Refining a minibinder against a SagB/ThcOx family dehydrogenase

The target is a SagB/ThcOx family dehydrogenase from Halobacteriaceae. Its binding site combines the edge of a strand, several helices and a long loop. The binder, 86 residues long, meets it with a short strand, loops and two helices.

Target sequence: MELGDVSQLLWAAQGETDADGHRAAPSAGATYPLEVFCLVARDGVPELDAGIYRYRPASHSLVQVGSEPVQTELRAASYDQAWVEEAPVALLIAGVEERTAREYGARAGELYVPMEAGHVGENIHLQVESLGLATVSVGGFEDTAVADVMGFEDERPLAIYPIGQRAD

Starting binder: HGKDKALEIFLDFDPESEKGLGREELFKLMEERNEKMEKMWEEFYEAAKENGYDDEVADKALKSHLEAFQIMIANMRKLREAAAAR

In silico complex, binder last:
């Protein structure tokens, strides 16, 4: 997968769209509880080392946060979904519920954060189609296992989007 | 020593990219989908209030989401118009 494809996908997920820092997907009170991670498989993107990257919307950049690819472990945590391991790239959407709960209360964080992740996911699907790529939404996984693989302390995994060429 | 240093890779977004969502048609699809999602959120908060969710918190959250959708729709419209002009 090309780095340019990754760039367009990340922008669709959480890219900034104006000088005030609003993003391509909406967030209640601009609390932006979501974090988008780009998981690069070995040889998945020629310009990137394999590993875990966090997307930074303000600079439209990736910051490497893990040097070891985690696709095998994530497949195991996602009920053996083969595409989680086989895709050259996966986008993982996580939520820091406290950012929204601080403004709107704990129940609002629990309800709104997953819905905001849904908007991000729909933007990812639209961009995947336009790039001639394929993805699936993976919401079935062991939350604690995924969090452990990712090294999450405050983040809750919400969805995984393995992305690559459609085989059929 | 990669372990102790954050590697930051700056990306290029091209809103006019013929490969991706920078295209006029895709921005229009995002705009239209966002309008439908705005209605879905209105229905969601109404249902939540009917099922005992705190009315004041629900109304504040709904207002905040509707405002975010209006900003996002306006920004997508601007990006779509910029893409069409080129």
């Amino acid at each position: 997968m090309e780095l340019g494809d990754v760039s367009q996908l990340l922008w669709a997920a959480q890219g900034e769209t104006d000088a005030d820092g609003h993003r391509a997907a909406p967030s209640a009170g601009a609390t932006y509880p979501l974090e988008v991670f780009c998981l690069v498989a070995r040889d998945g993107v020629p310009e990137l080392d394999a590993g875990i990257y966090r997307y930074r919307p303000a600079s439209h950049s990736l910051v490497q946060v893990g040097s070891e690819p985690v696709q095998t472990e994530l497949r195991a945590a996602s009920y053996d979904q083969a595409w989680v391991e086989e895709a050259p790239v996966a986008l993982l959407i996580a939520g820091v519920e406290e950012r929204t709960a601080r403004e709107y209360g704990a129940r609002a964080g629990e309800l709104y954060v997953p819905m905001e992740a849904g908007h991000v996911g729909e933007n990812i699907h639209l961009q995947v189609e336009s790039l001639g790529l394929a993805t699936v939404s993976v919401g079935g996984f062991e939350d604690t296992a995924v969090a452990d693989v990712m090294g999450f302390e405050d983040e809750r995994p919400l969805a995984i989007y393995p992305i690559g060429q459609r085989a059929d | 020593h990669g372990k102790d240093k954050a590697l930051e890779i700056f990306l290029d977004f091209d809103p006019e990219s013929e490969k991706g969502l920078g295209r006029e048609e895709l921005f229009k699809l995002m705009e239209e989908r966002n309008e439908k999602m705005e209605k879905m959120w209105e229905e969601f908060y109404e249902a939540a209030k009917e099922n005992g969710y705190d009315d004041e918190v629900a109304d504040k959250a709904l207002k905040s989401h509707l405002e975010a959708f209006q900003i996002m729709i306006a920004n997508m419209r601007k990006l779509r118009e910029a893409a069409a002009a080129r």

All structures and binding outcomes here come from computation, not measurement. Each mutation is made in the binder and compared with the parent sequence, meaning the best design so far.

Would the K60->V mutant outcompete the parent sequence for the target? Plausibly not; they are predicted to be evenly matched. K60, in the binder's second helix, rests against target Y104. The valine cannot be placed reliably, so contacts offer no explanation. Lysine stays.

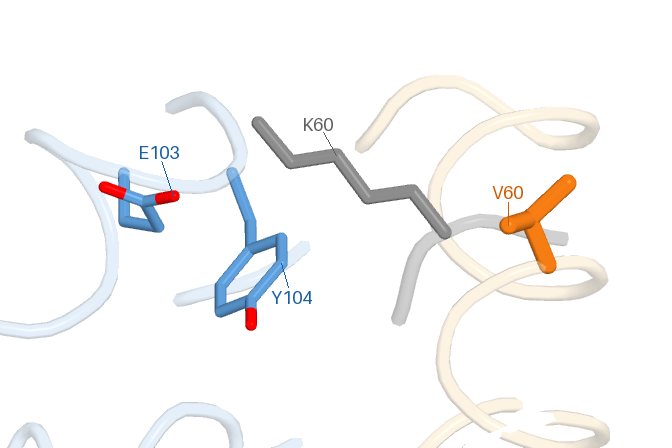
K60->V overlaid on the parent's pose near target E103 and Y104, with the old side chain gray, the new one orange and target residues blue. Only one of the repeated predictions is pictured each time, with dashes for its possible hydrogen bonds; only those that persist from model to model count as bonds in the text.

Is D12->H an improvement or a regression? Neither; predicted binding is on par. Both residues hydrogen bond to target S7 through the backbone of this binder loop, which may be why the side chain matters little. D12 is retained.

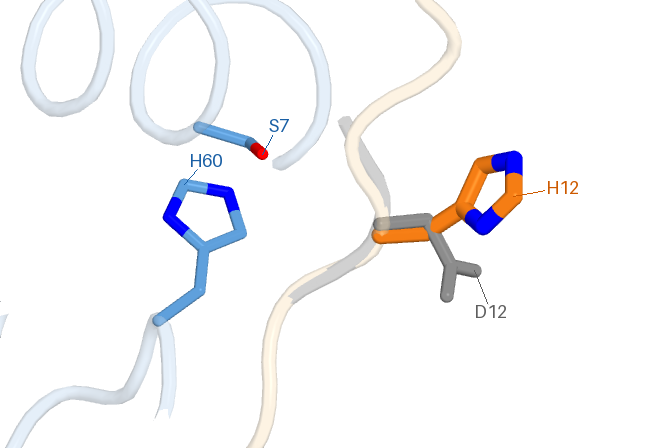
D12->H beside target S7 and H60.

If your budget covers only mutants that improve binding, does A61->G qualify? It does; predicted binding goes up. In the second helix, alanine touches target Y104 and Y112, whereas glycine makes a backbone hydrogen bond to target Y112. Removing the methyl group may let the helix settle closer, offsetting glycine's usual cost to helix stability. Elsewhere, binder W41 gains contact with target P26, while binder R33 loses target E122 and N123. G61 joins the parent sequence.

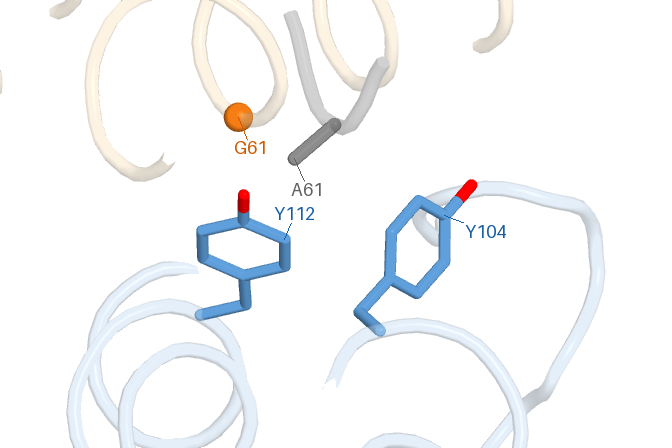
A61->G with target Y104 and Y112.

What is the expected outcome of Y53->E? Probably diminished binding. From the loop between the binder's helices, Y53 lies against target R107 and L111 and hydrogen bonds to target E110. Glutamate's placement is uncertain, but losing the ring plausibly costs packing, and its charge may repel target E110. The mutation is dropped.

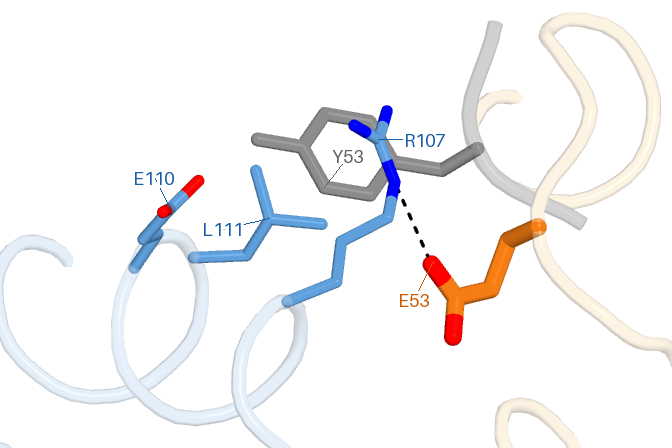
Y53->E near target R107, E110 and L111.

Is Y53->I worth synthesizing if you want tighter binding? No, it is predicted to bind worse. Isoleucine touches target R107, A108 and L111 but cannot replace the hydrogen bond to target E110. Binder E8 also loses its salt bridge with target R56. Both substitutions suggest that tyrosine's combination of ring and hydroxyl suits this spot, and Y53 stays.

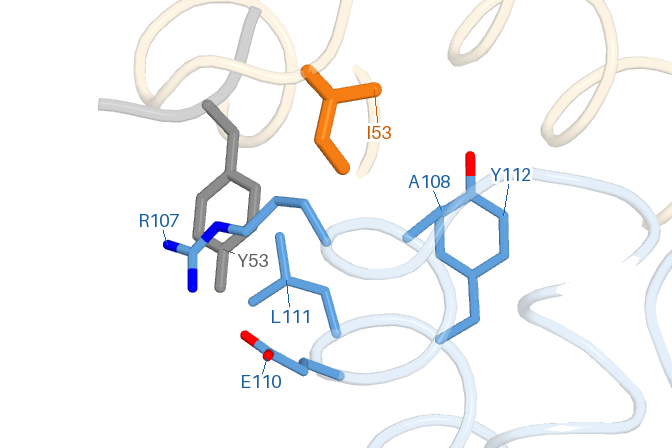
Y53->I among target R107, A108, E110, L111 and Y112.

Would A68->L bind less well than the parent sequence, or better? Far less well, by prediction. A68, in the second helix, sits against P26 in the target's long loop. The mutant has no dependable modelled arrangement, so crowding by the larger leucine is only a likely explanation. Alanine is kept.

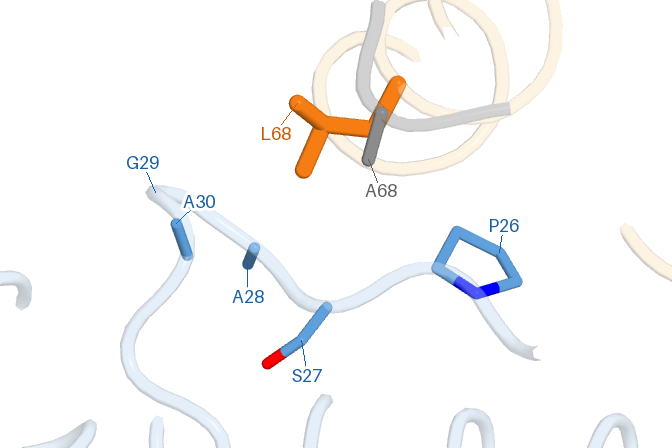
A68->L beside the target loop from P26 to A30.

Would L11->V outcompete the parent sequence? No, it is expected to lose. Just past the binder's strand, L11 nestles among target L3, S7, H60, S61 and L62, and its backbone pairs with that of target H60. Valine only grazes target H60 and S61, without that hydrogen bond. It seems too short to fill the space, and leucine remains.

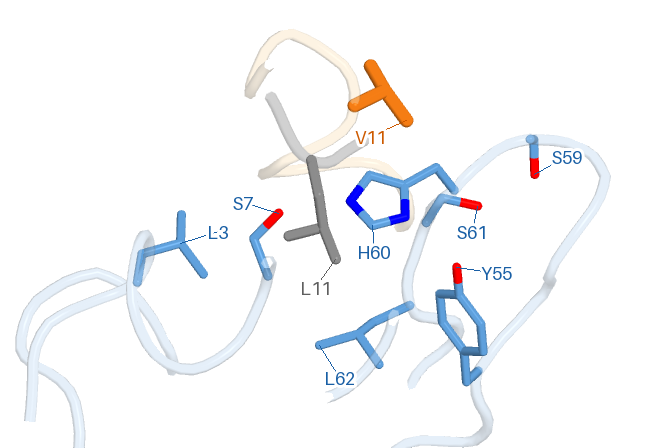
L11->V with target L3, S7, H60, S61 and L62 among the residues drawn.

For binding, is M72->V a step forward or back? A large step forward in the prediction. Methionine in the second helix contacts target A24, A25 and P26, and valine keeps the first and last of these. Farther away, binder G20 and L21 gain backbone-to-backbone hydrogen bonds with target S130, as L21 leaves target L126 and Q127. A compact hydrophobic side chain may let the whole binder seat better. V72 is carried forward.

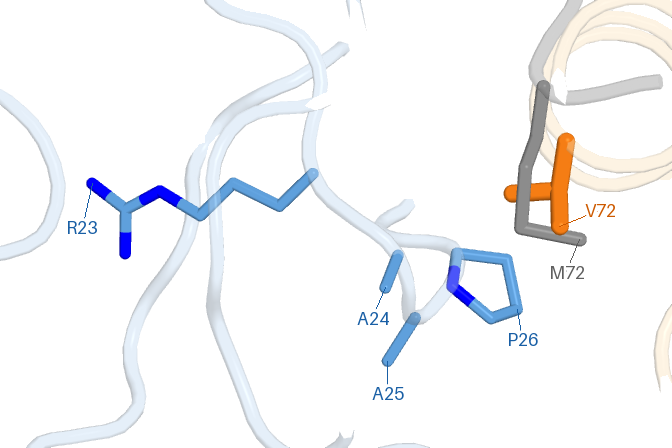
M72->V against target R23, A24, A25 and P26.

Does N75->R earn a place on a budget reserved for better binders? It doesn't; computed binding goes down. N75, in the second helix, hydrogen bonds to target T17 and D18. Arginine still touches both but makes neither bond, suggesting that a short, well-placed amide matters more here than a positive charge near the aspartate. N75 stays.

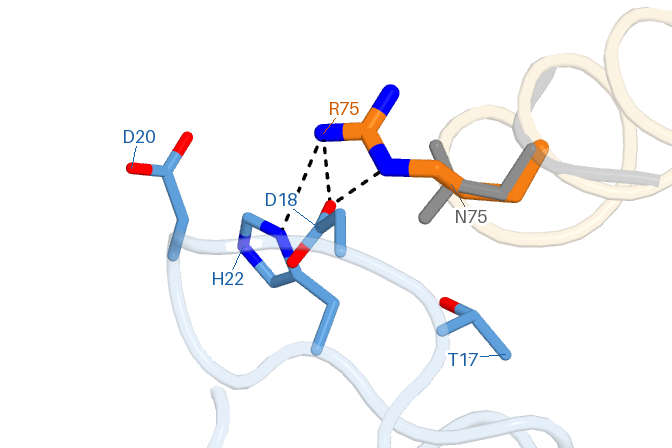
N75->R near target T17, D18, D20 and H22.

What should you expect from F10->L? Probably unchanged binding, according to the prediction. On the binder's strand, phenylalanine lies against target S59 and S61, while leucine just brushes these and target H60. The ring apparently adds little, and the parent sequence stands.

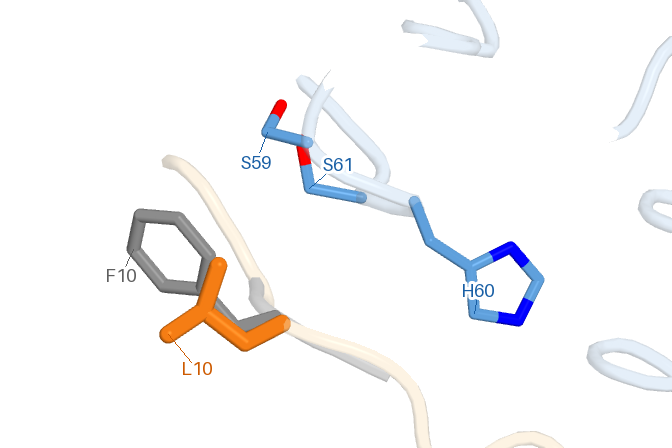
F10->L alongside target S59, H60 and S61.

Is F69->L worth making for tighter binding? Probably not; modelled binding looks unchanged. F69, in the second helix, touches target P26 and H119. Leucine keeps only the proline contact, which may be enough here. The mutation is not adopted.

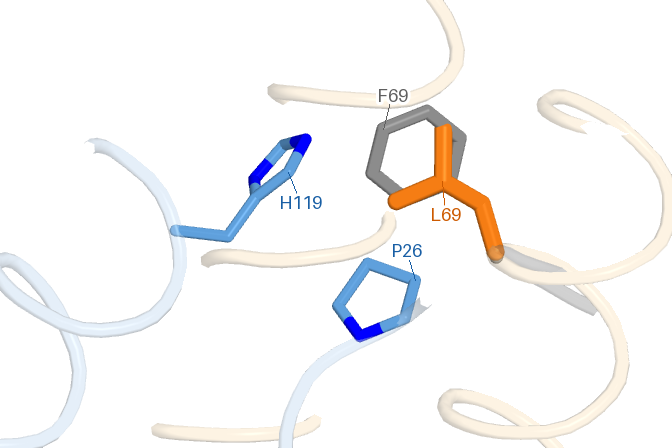
F69->L with target P26 and H119.

Would D14->H bind any less well than the parent sequence? No, it is predicted to bind about as well. This loop position trades a backbone hydrogen bond to target Q8 for contact with target G4. A few other contacts disappear, including binder K19's salt bridge with target E2, so the contacts do not readily explain the tie. D14 remains.

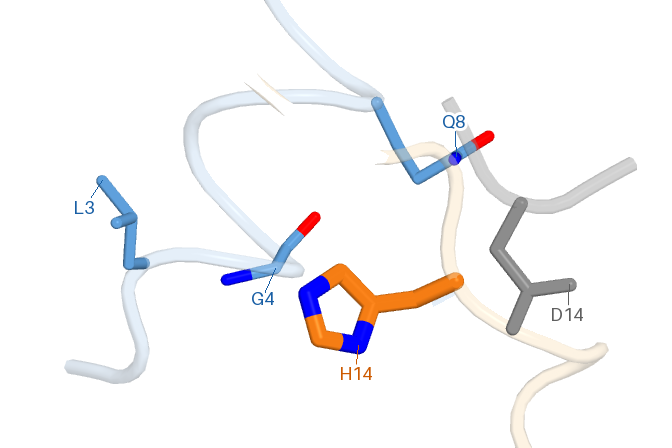
D14->H near target L3, G4 and Q8.

Would K5->I beat the parent sequence to the target? Plausibly not; the prediction has them level. K5, in the binder's opening loop, has no lasting target contact, and isoleucine only skims target Q64. The position seems peripheral and is left alone.

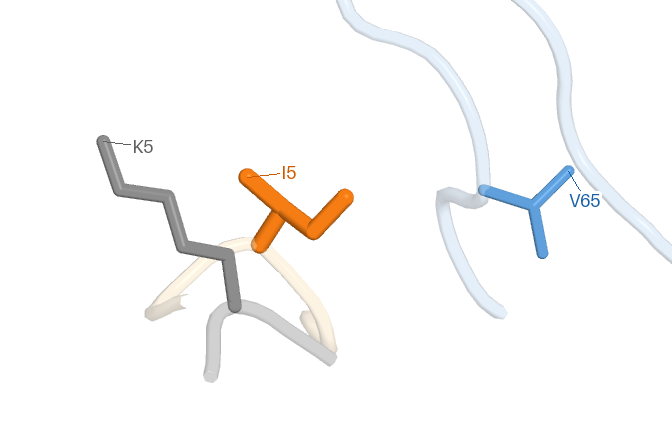
K5->I beside target V65.

Is K19->R an improvement or a regression? Neither, in computed binding. This loop lysine forms salt bridges with target E2 and D5 and touches target L131. Arginine gives up the first bridge but adds a hydrogen bond to the backbone of target L131, plausibly an even exchange. K19 is kept.

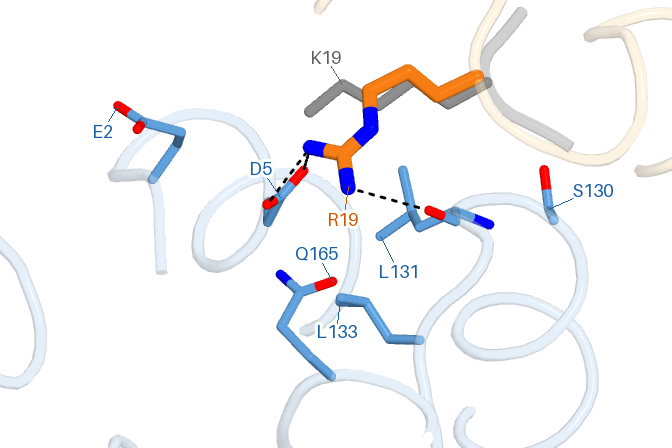
K19->R with nearby target residues, including E2, D5, S130 and L131.

If you can pay only for gains in binding, does H65->M qualify? It qualifies; predicted binding rises. Histidine in the second helix touches target A28 and Y112, while methionine reaches target P26, S27, A28 and E116. Its flexible, nonpolar chain may follow the target loop better than a rigid ring does. Hydrogen bonds also appear from binder W41 to target H119 and from the backbone of binder L62 to target Y112. M65 enters the parent sequence.

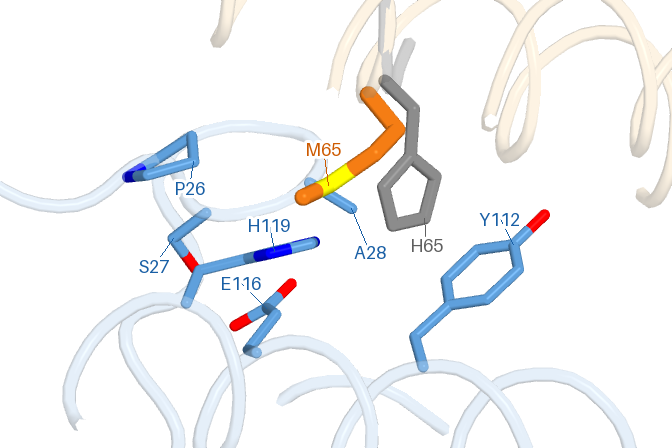
H65->M among target P26, S27, A28, Y112, E116 and H119.

What is the expected outcome of M37->R? Probably no change in binding. M37, in the first helix, lies against target H119 and E122. Arginine keeps both contacts, adding a salt bridge with target E122 and a hydrogen bond to target N123. However, binder G20 and L21 lose hydrogen bonds to target S130, perhaps cancelling the gain. Methionine stays.

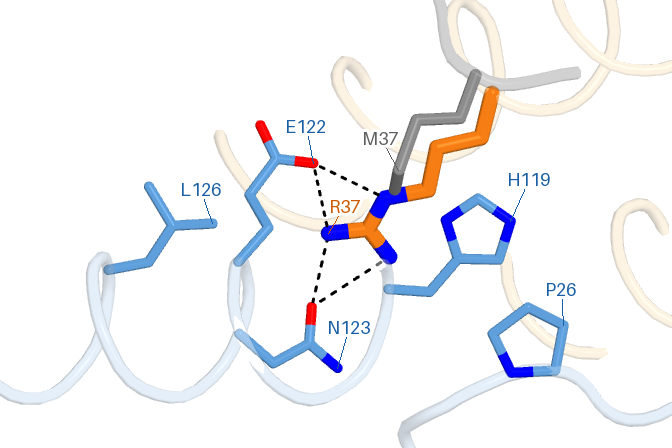
M37->R near target P26, H119, E122, N123 and L126.

The best design overall carries A61->G, M72->V and H65->M. It is predicted to bind far better than the starting binder, and its interface is modelled with confidence.

Final binder: HGKDKALEIFLDFDPESEKGLGREELFKLMEERNEKMEKMWEEFYEAAKENGYDDEVADKGLKSMLEAFQIVIANMRKLREAAAAR

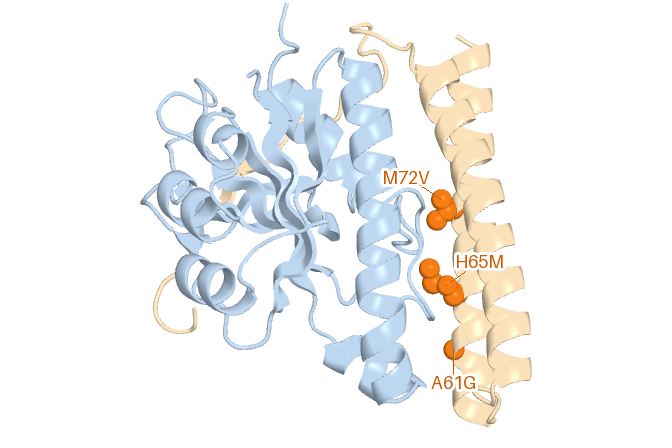
The final complex, with the target pale blue, the binder pale orange and side chains that differ from the start as orange spheres.

So what does this target want from a binder? The predictions favor a close fit between the binder's second helix and the target surface around P26 and Y112. On the binder, that means glycine at 61, flexible methionine at 65, small alanine at 68 and compact valine at 72. They also favor leucine at 11 to fill the space beside the target's strand, tyrosine at 53 against target R107, and asparagine at 75 to hydrogen bond with target T17 and D18.

The predictions argue against leucine's bulk at 68, the shorter valine at 11, glutamate or isoleucine at 53, and arginine at 75. Binder positions 5, 10, 12, 14, 19, 37, 60 and 69 each tolerate the one substitution tried, with no predicted gain. Even a new salt bridge can leave predicted binding flat, so judge each mutation by how the whole interface settles.